Biochemist: What is the target, and where does the binder sit on it?

Structural biologist: It is an HPr-family phosphocarrier from Desulfobulbus. The binder, a nanobody, covers the edge of a beta sheet and the helix alongside it. All structures and binding effects here are predictions, and none is measured.

Biochemist: The target sequence is: MKTCACDLVVGNRRGVHSRVATRLAGIAAEFGVVLSISRADETVDCSSILDVLALALVEGTNLTLRADGDRAEGALQAALVLLTSQDDS

The starting nanobody, numbered sequentially along its chain, is: QVQLVESGGGLVQAGGSLRLSCAASGSISDDYLNGWYRQAPGKQRDFLAVILNPRNTGYADSVKGRFTISRDNAKNTAYLQMNSLKVEDTAVYYCAARDISPSDYQYWGQGTQVTVSS

Here is the predicted structure of the unmutated complex.
């Protein structure tokens, strides 16, 4: 089992809204990893779209993204690109 | 096309440090990920670190705290500072560049050998 993490800054002008949260959960499922977001003292599992939305992550928010699983690297990179992109369409 | 050239490998005693460089040339967008990987004999290539910019960096847990990725955009060069080296860090180290434009293609360097002796 592999584990990795990155520190990133939310780049989407609309923050982590419902479409982004849905895509993030999809990445965790596709790669078969546990993907989690931490900011300050809060950590949530990205498989829960509602828990991610409850974090209210806006553009410019610093967070840590952690991936655990055999394909953790791929999931981490896909999520990093997703979360740092300024436009979701 | 992009070419990546690693340098800075060599022989070092356990506990020592090395700094690897990865110079990129050719046609790459302004937005790309640099990554570092390693492969020991008979093992699969392992992810070590990734950088988009100084605020967007990631590490494998096995090297976090000992290895630091950085990049000088003016020189199109990524670095891997490796501290507190252990014999188990012995491997060929590869850099990668992933163009996150529509092509989404990943380029690899030729590798540089790092050998850590006890």
């Amino acid at each position: 089992m592999k584990t990795c993490a990155c520190d990133l800054v939310v780049g989407n002008r609309r923050g982590v809204h419902s479409r982004v949260a849905t895509r993030l959960a999809g990445i965790a499922a596709e790669f078969g990893v546990v993907l989690s977001i931490s900011r300050a003292d809060e950590t949530v599992d990205c498989s829960s779209i509602l828990d991610v939305l409850a974090l209210a992550l806006v553009e410019g928010t610093n967070l840590t993204l952690r991936a655990d699983g055999d394909r953790a690297e791929g999931a981490l990179q896909a999520a990093l690109v997703l979360l740092t992109s300024q436009d979701d369409s | 096309q992009v070419q990546l050239v690693e340098s800075g490998g060599g022989l070092v005693q356990a506990g020592g440090s090395l700094r690897l460089s990865c110079a990129a040339s050719g046609s790459i967008s302004d937005d790309y990920l640099n990554g570092w990987y390693r492969q020991a004999p008979g093992k699969q290539r392992d992810f070590l670190a990734v950088i988009l910019n100084p605020r967007n960096t990631g590490y494998a847990d096995s090297v976090k705290g000992r290895f630091t990725i950085s990049r000088d955009n003016a020189k199109n060069t990524a670095y891997l500072q490796m501290n507190s080296l252990k014999v188990e860090d012995t491997a060929v180290y590869y850099c990668a560049a992933r163009d996150i434009s529509p092509s989404d293609y990943q380029y690899w360097g030729q590798g540089t050998q790092v050998t850590v002796s006890s």

How do they meet?

Structural biologist: Binder T57 and Y59 in CDR2, and framework D61, pair backbone to backbone with target strand residues D7, A5 and T3. D61 also forms a salt bridge with target R66. Binder Y37, F47, V50, R98 and I100 meet the helix around target E73, Q77 and V81.

Biochemist: The first trial is R98->Q, in the binder's CDR3. What happens?

Structural biologist: It is predicted to destabilize the complex greatly. R98 hydrogen-bonds to target Q77, and with glutamine there is no reliable docking. The shorter, neutral side chain may be unable to replace arginine's reach.

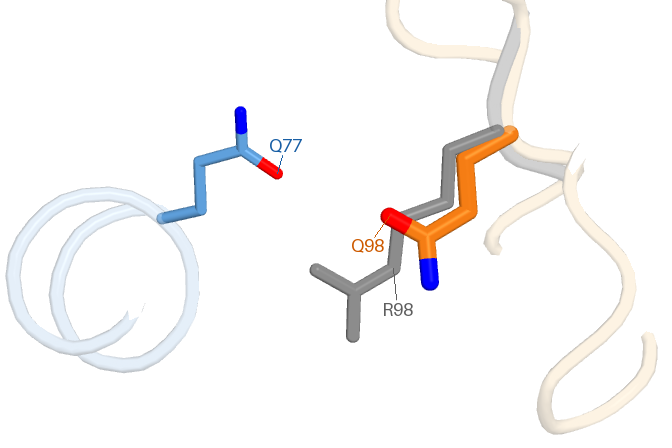
R98->Q near target Q77, overlaid on the earlier pose, with the old side chain gray, the new one orange and target residues blue. Only one of the repeated predictions is pictured each time, with dashes for its possible hydrogen bonds; the text goes by what most predictions agree on, which may be fewer bonds.

Biochemist: What about R55->S, in CDR2?

Structural biologist: That is expected to be a much weaker binder. R55 rests against target V9 and hydrogen-bonds to N62, while serine only grazes D7, L8 and V9. It seems too short to cover this end of the strand.

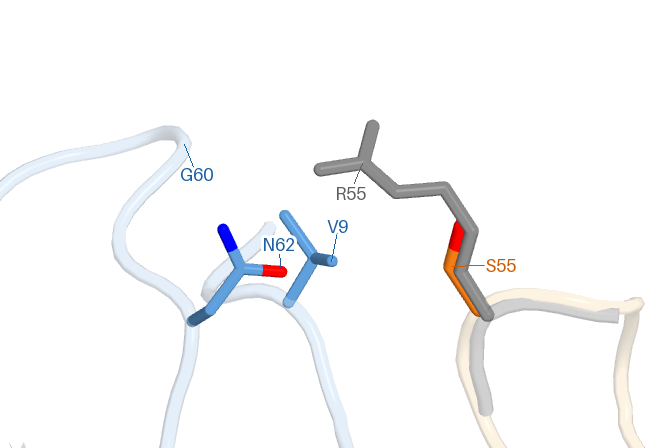
R55->S with target V9, G60 and N62.

Biochemist: And D31->N, in CDR1?

Structural biologist: It is a better predicted binder and becomes the baseline, the best design so far, on which further mutations are made. Neither residue touches the target consistently. A negative charge disappears, but the contacts don't explain the gain.

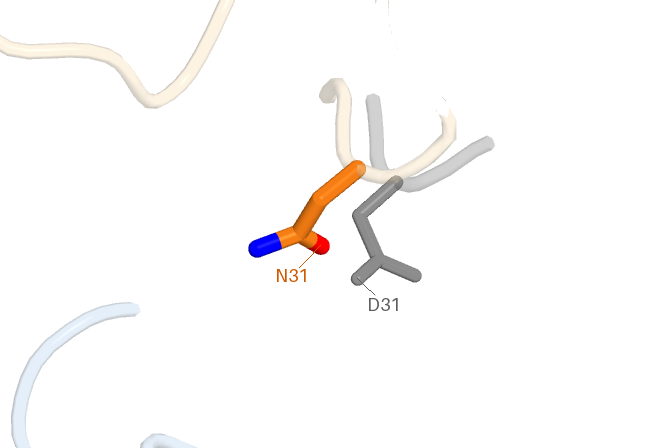
D31->N, with no target residue close enough to show.

Biochemist: On that baseline, how does R55->I fare?

Structural biologist: It is inferior by the score. Here R55 leans on target V9 without a steady bond to N62, and isoleucine also meets V9. Hydrophobic contact alone apparently cannot substitute for a long, charged side chain.

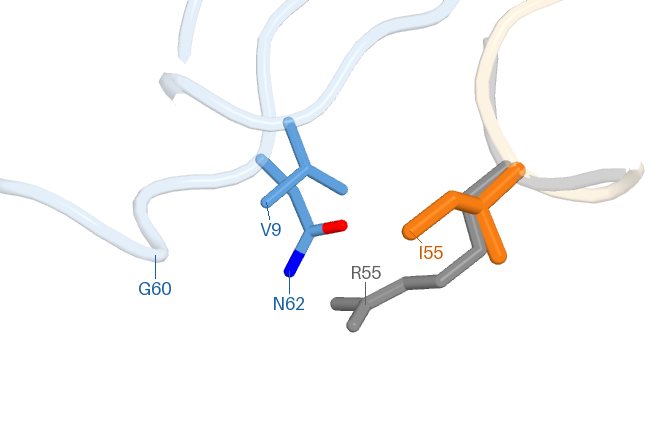
R55->I beside target V9, G60 and N62.

Biochemist: What does L33->Y do in CDR1?

Structural biologist: It gives a far poorer predicted binder. L33 only brushes target Q77, L80 and V81. Tyrosine presses against L80 and V81 and hydrogen-bonds to T84 and the L80 backbone. However, binder V50, L52 and I100 lose their contacts with Q77, T84 and V81, respectively. The ring may make its own contacts by pushing its neighbors off the helix.

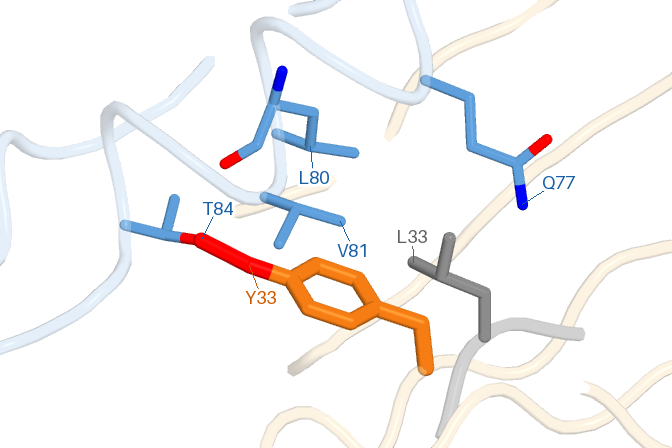
L33->Y with target Q77, L80, V81 and T84.

Biochemist: Next is I100->T, in CDR3.

Structural biologist: The score is essentially unchanged, so the baseline keeps isoleucine. Both side chains lie against target V81. Threonine is also beta-branched and retains a methyl group, which may be all this contact needs.

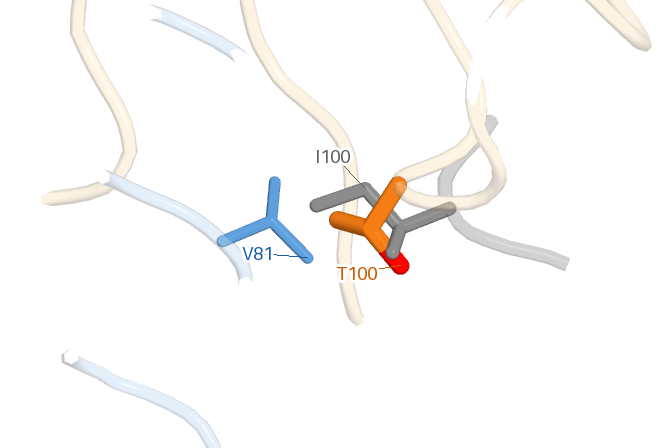
I100->T next to target V81.

Biochemist: What about G58->A, in CDR2?

Structural biologist: It is predicted to destabilize the complex severely. G58 lightly touches target A5 and C6, and the alanine variant has no dependable placement. This position lies between the strand-pairing residues T57 and Y59, where even a methyl group might prevent the backbones from closing up.

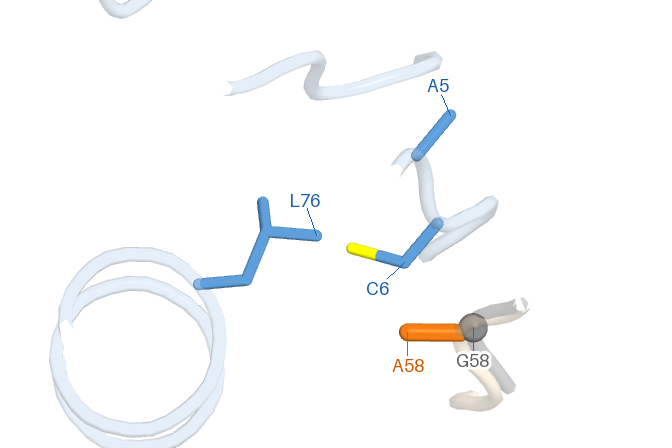
G58->A with target A5, C6 and L76.

Biochemist: How does R55->S behave now that the binder carries N31?

Structural biologist: It is expected to be a weaker binder, though the drop is smaller than before. This time serine keeps the contact with target V9. As with isoleucine, touching V9 does not seem to be all that arginine contributes.

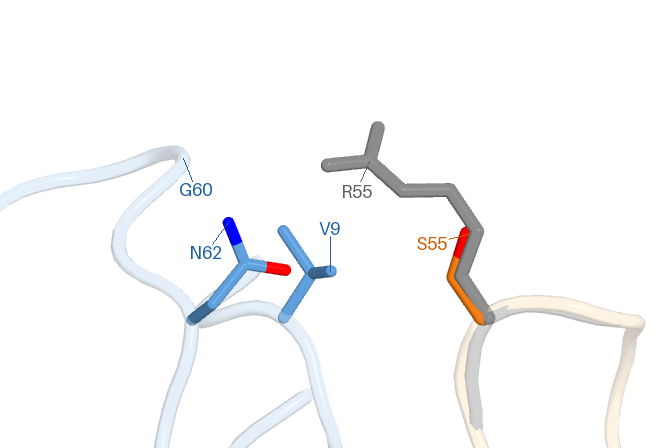
R55->S near target V9, G60 and N62.

Biochemist: And N56->S together with G58->A?

Structural biologist: The pair is far inferior by the score. Binder N56 sits against target L8 and T84 and hydrogen-bonds to the V9 backbone, while G58 skims A5 and C6. With both changed, the binding mode becomes uncertain. G58->A does that alone, so this says little about serine.

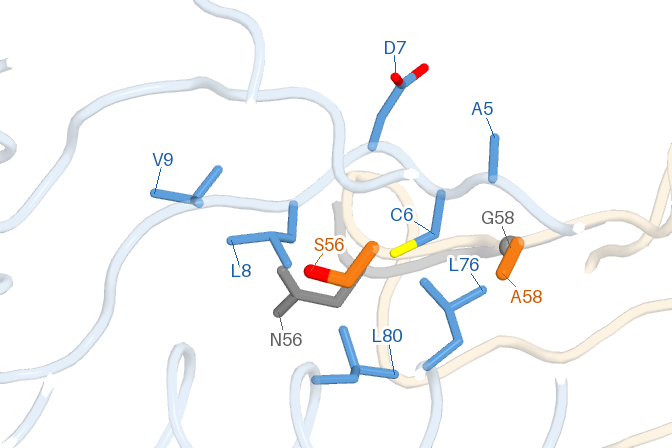
N56->S and G58->A with target A5, C6, D7, L8, V9, L76 and L80.

Biochemist: What happens with N56->R alone?

Structural biologist: It is a much poorer predicted binder, with no trustworthy docking. Asparagine fits between target L8 on the strand and T84 on the helix while bonding to the V9 backbone. Arginine is probably too large for that space.

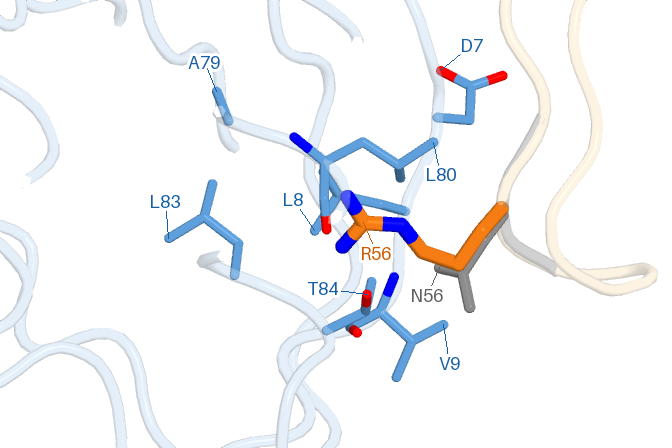
N56->R overlaid on the earlier pose, with target D7, L8, V9, A79, L80, L83 and T84.

Biochemist: Then T57->S with G58->L?

Structural biologist: Together they are predicted to destabilize the complex sharply. T57 pairs with the target D7 backbone and G58 lies by A5 and C6, but the variant finds no convincing position. Given the alanine result, crowding by leucine is plausible, although the two mutations cannot be separated here.

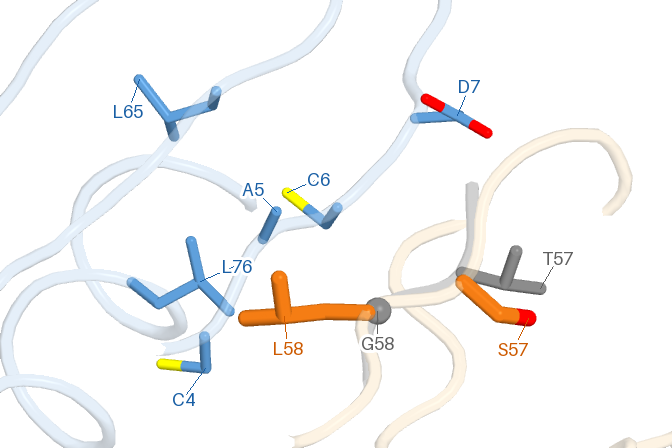
T57->S and G58->L overlaid on the earlier pose, with target C4, A5, C6, D7, L65 and L76.

Biochemist: How about R55->K?

Structural biologist: It is about level by the score, and arginine stays. Lysine lies along target V9 just as arginine does. Set beside serine and isoleucine, this suggests that length, positive charge or both matter here.

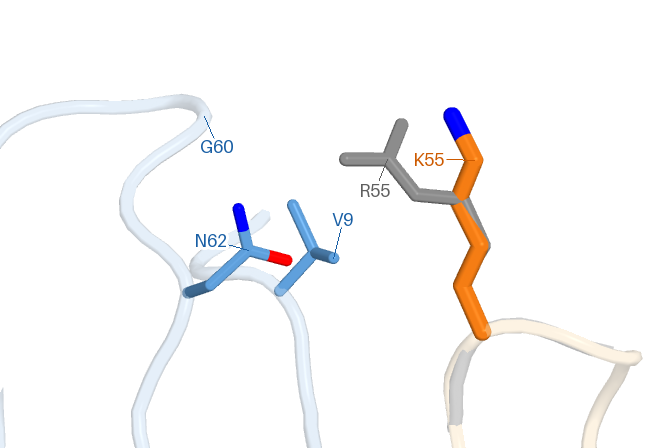
R55->K with target V9, G60 and N62.

Biochemist: What does R98->F do?

Structural biologist: It is expected to be a far weaker binder. A phenyl ring cannot supply arginine's hydrogen bond to target Q77, and the docking becomes unreliable. Neither aromatic bulk nor glutamine's amide seems to replace a long, positive donor on this polar patch.

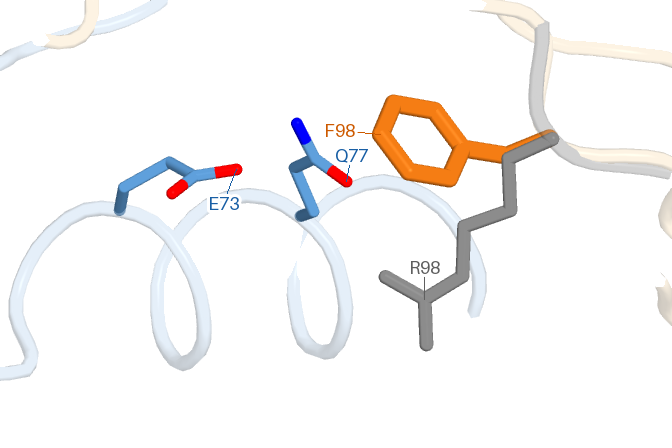
R98->F overlaid on the earlier pose, near target E73 and Q77.

Biochemist: And N56->M?

Structural biologist: The variant is greatly inferior by the score and has no well-defined binding mode. Methionine might seem suited to target L8, but it is longer than asparagine and cannot donate a side-chain hydrogen bond to the V9 backbone. As with arginine, size may be the difficulty.

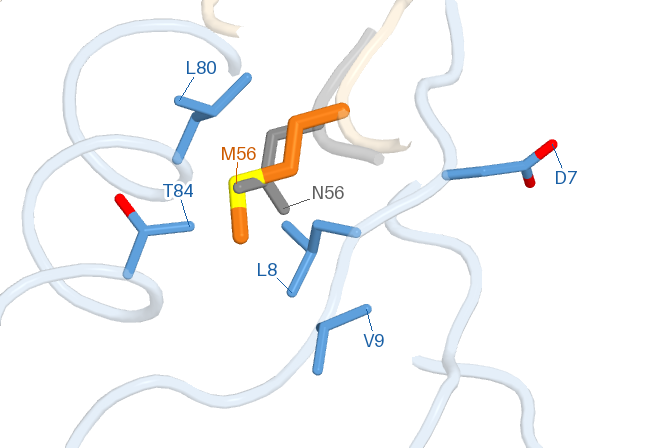
N56->M with target D7, L8, V9, L80 and T84.

Biochemist: Next is N34->T, in CDR1.

Structural biologist: It is predicted to stabilize the complex and joins N31 in the baseline. Neither residue makes lasting contact with the target, so the interface offers no explanation. Threonine suits beta structure and might support the nanobody's fold, but that is conjecture.

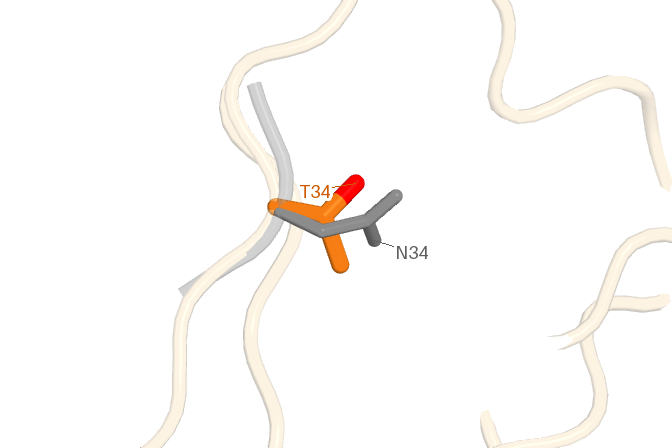
N34->T, with no target residue near enough to draw.

Biochemist: What about N56->S combined with D104->S, in CDR3?

Structural biologist: This is expected to be a stronger binder, and both mutations enter the baseline. S56 gives up asparagine's bond to the target V9 backbone and only grazes D7, L8, V9, L80 and T84. Position 104 has no persistent contact before or after. Elsewhere, binder R55 regains its hydrogen bond to target N62, and L33 eases off Q77. Neither mutation can take the credit alone, but a small residue is tolerated at 56 in this setting, without that backbone bond.

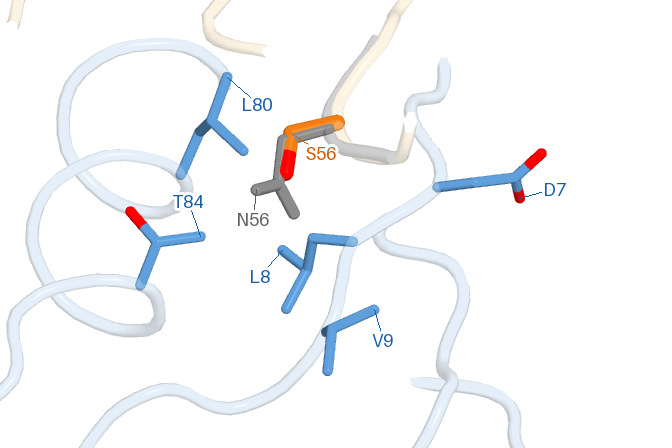
N56->S with target D7, L8, V9, L80 and T84.

Biochemist: From there, how does L33->S fare?

Structural biologist: It is a far poorer predicted binder. Leucine skims target Q77, L80 and V81, whereas serine just reaches Q77. Binder L52 picks up contact with L80, but V50 loses Q77. Leucine may serve as a spacer that positions its neighbors on the helix.

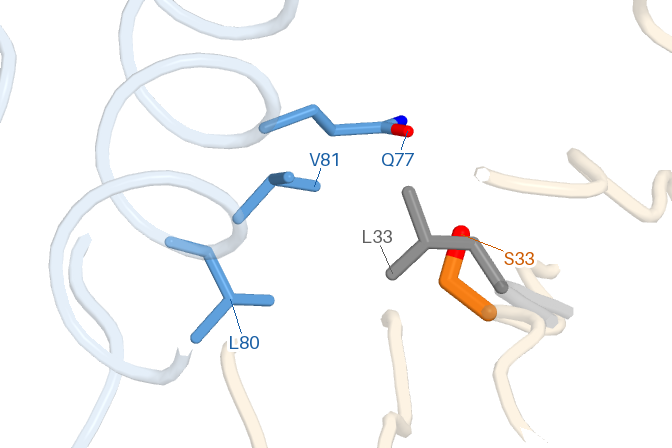
L33->S with target Q77, L80 and V81.

Biochemist: And L33->R?

Structural biologist: It is predicted to destabilize the complex heavily. Arginine makes firmer contact with target V81 than leucine does, but binder R98 loses its hydrogen bond to Q77. Tyrosine, serine and arginine each disturb other helix contacts, which suggests that leucine's size and shape fit this spot.

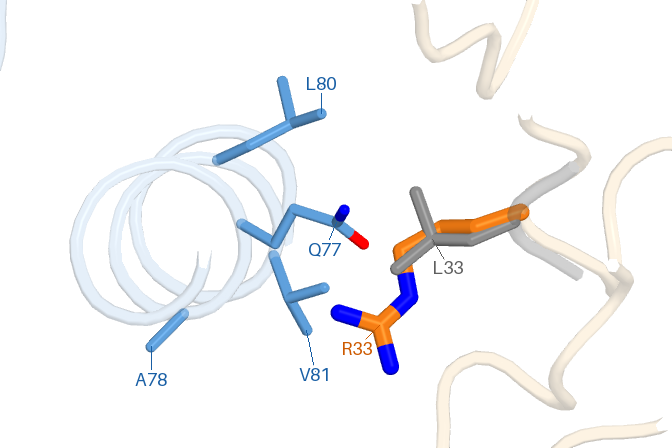
L33->R with target Q77, A78, L80 and V81.

Biochemist: What about V50->W with T57->H, both in CDR2?

Structural biologist: The combination is far inferior by the score. V50 touches target Q77, and tryptophan spreads across E73, L76 and Q77. H57 keeps the backbone bond to D7. Binder L33 gains contact with Q77 and D46 forms a salt bridge with target K2, but the hydrogen bonds from Y37 to Q77 and from D61 to T3 are lost. Added bulk may shift the binder, though neither mutation is isolated.

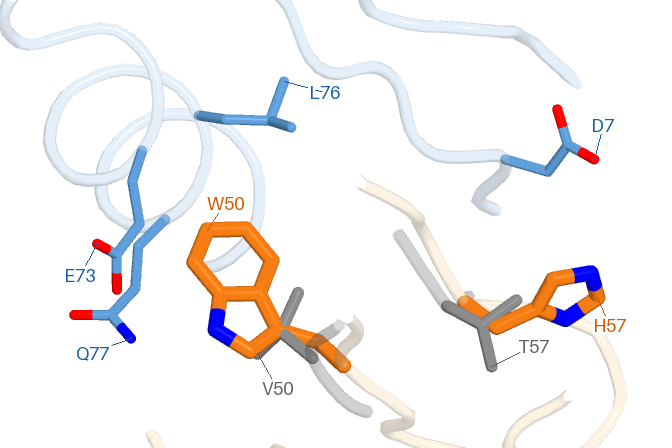
V50->W and T57->H with target D7, E73, L76 and Q77.

Biochemist: Which design comes out best overall?

Structural biologist: The one carrying D31->N, N34->T, N56->S and D104->S. It is expected to be a much stronger binder than the starting nanobody, and its interface is modelled with confidence. Its sequence is: QVQLVESGGGLVQAGGSLRLSCAASGSISDNYLTGWYRQAPGKQRDFLAVILNPRSTGYADSVKGRFTISRDNAKNTAYLQMNSLKVEDTAVYYCAARDISPSSYQYWGQGTQVTVSS

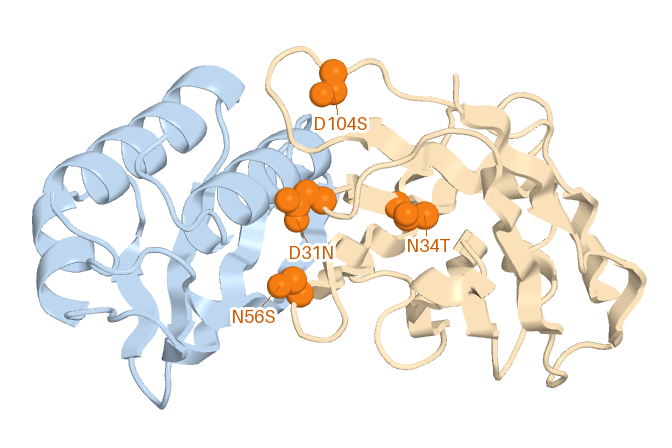
The final complex, with the target pale blue, the binder pale orange and the side chains that differ from the start as orange spheres.

Biochemist: So what does this target want from a binder?

Structural biologist: The predictions favor a backbone paired closely with the target strand, through binder T57, Y59 and D61, with glycine at 58 and D61's acid facing target R66. They prefer a long, positive residue at 55, arginine or lysine, over target V9. Position 56 accepts asparagine, or serine alongside S104.

On the helix, they favor arginine at 98 and tyrosine at 37 bonding to target Q77, with Y37 and F47 against E73. Binder V50, L52 and I100 supply compact hydrophobic contacts with Q77, T84 and V81, and threonine also serves at 100. Leucine is preferred at 33 despite its light touch. Away from the interface, N31 and T34 are favored for reasons the contacts do not reveal.

The things to avoid are a side chain at 58, long residues at 56, short ones at 55, replacing R98 or L33, and bulk that adds helix contacts at the expense of those already there.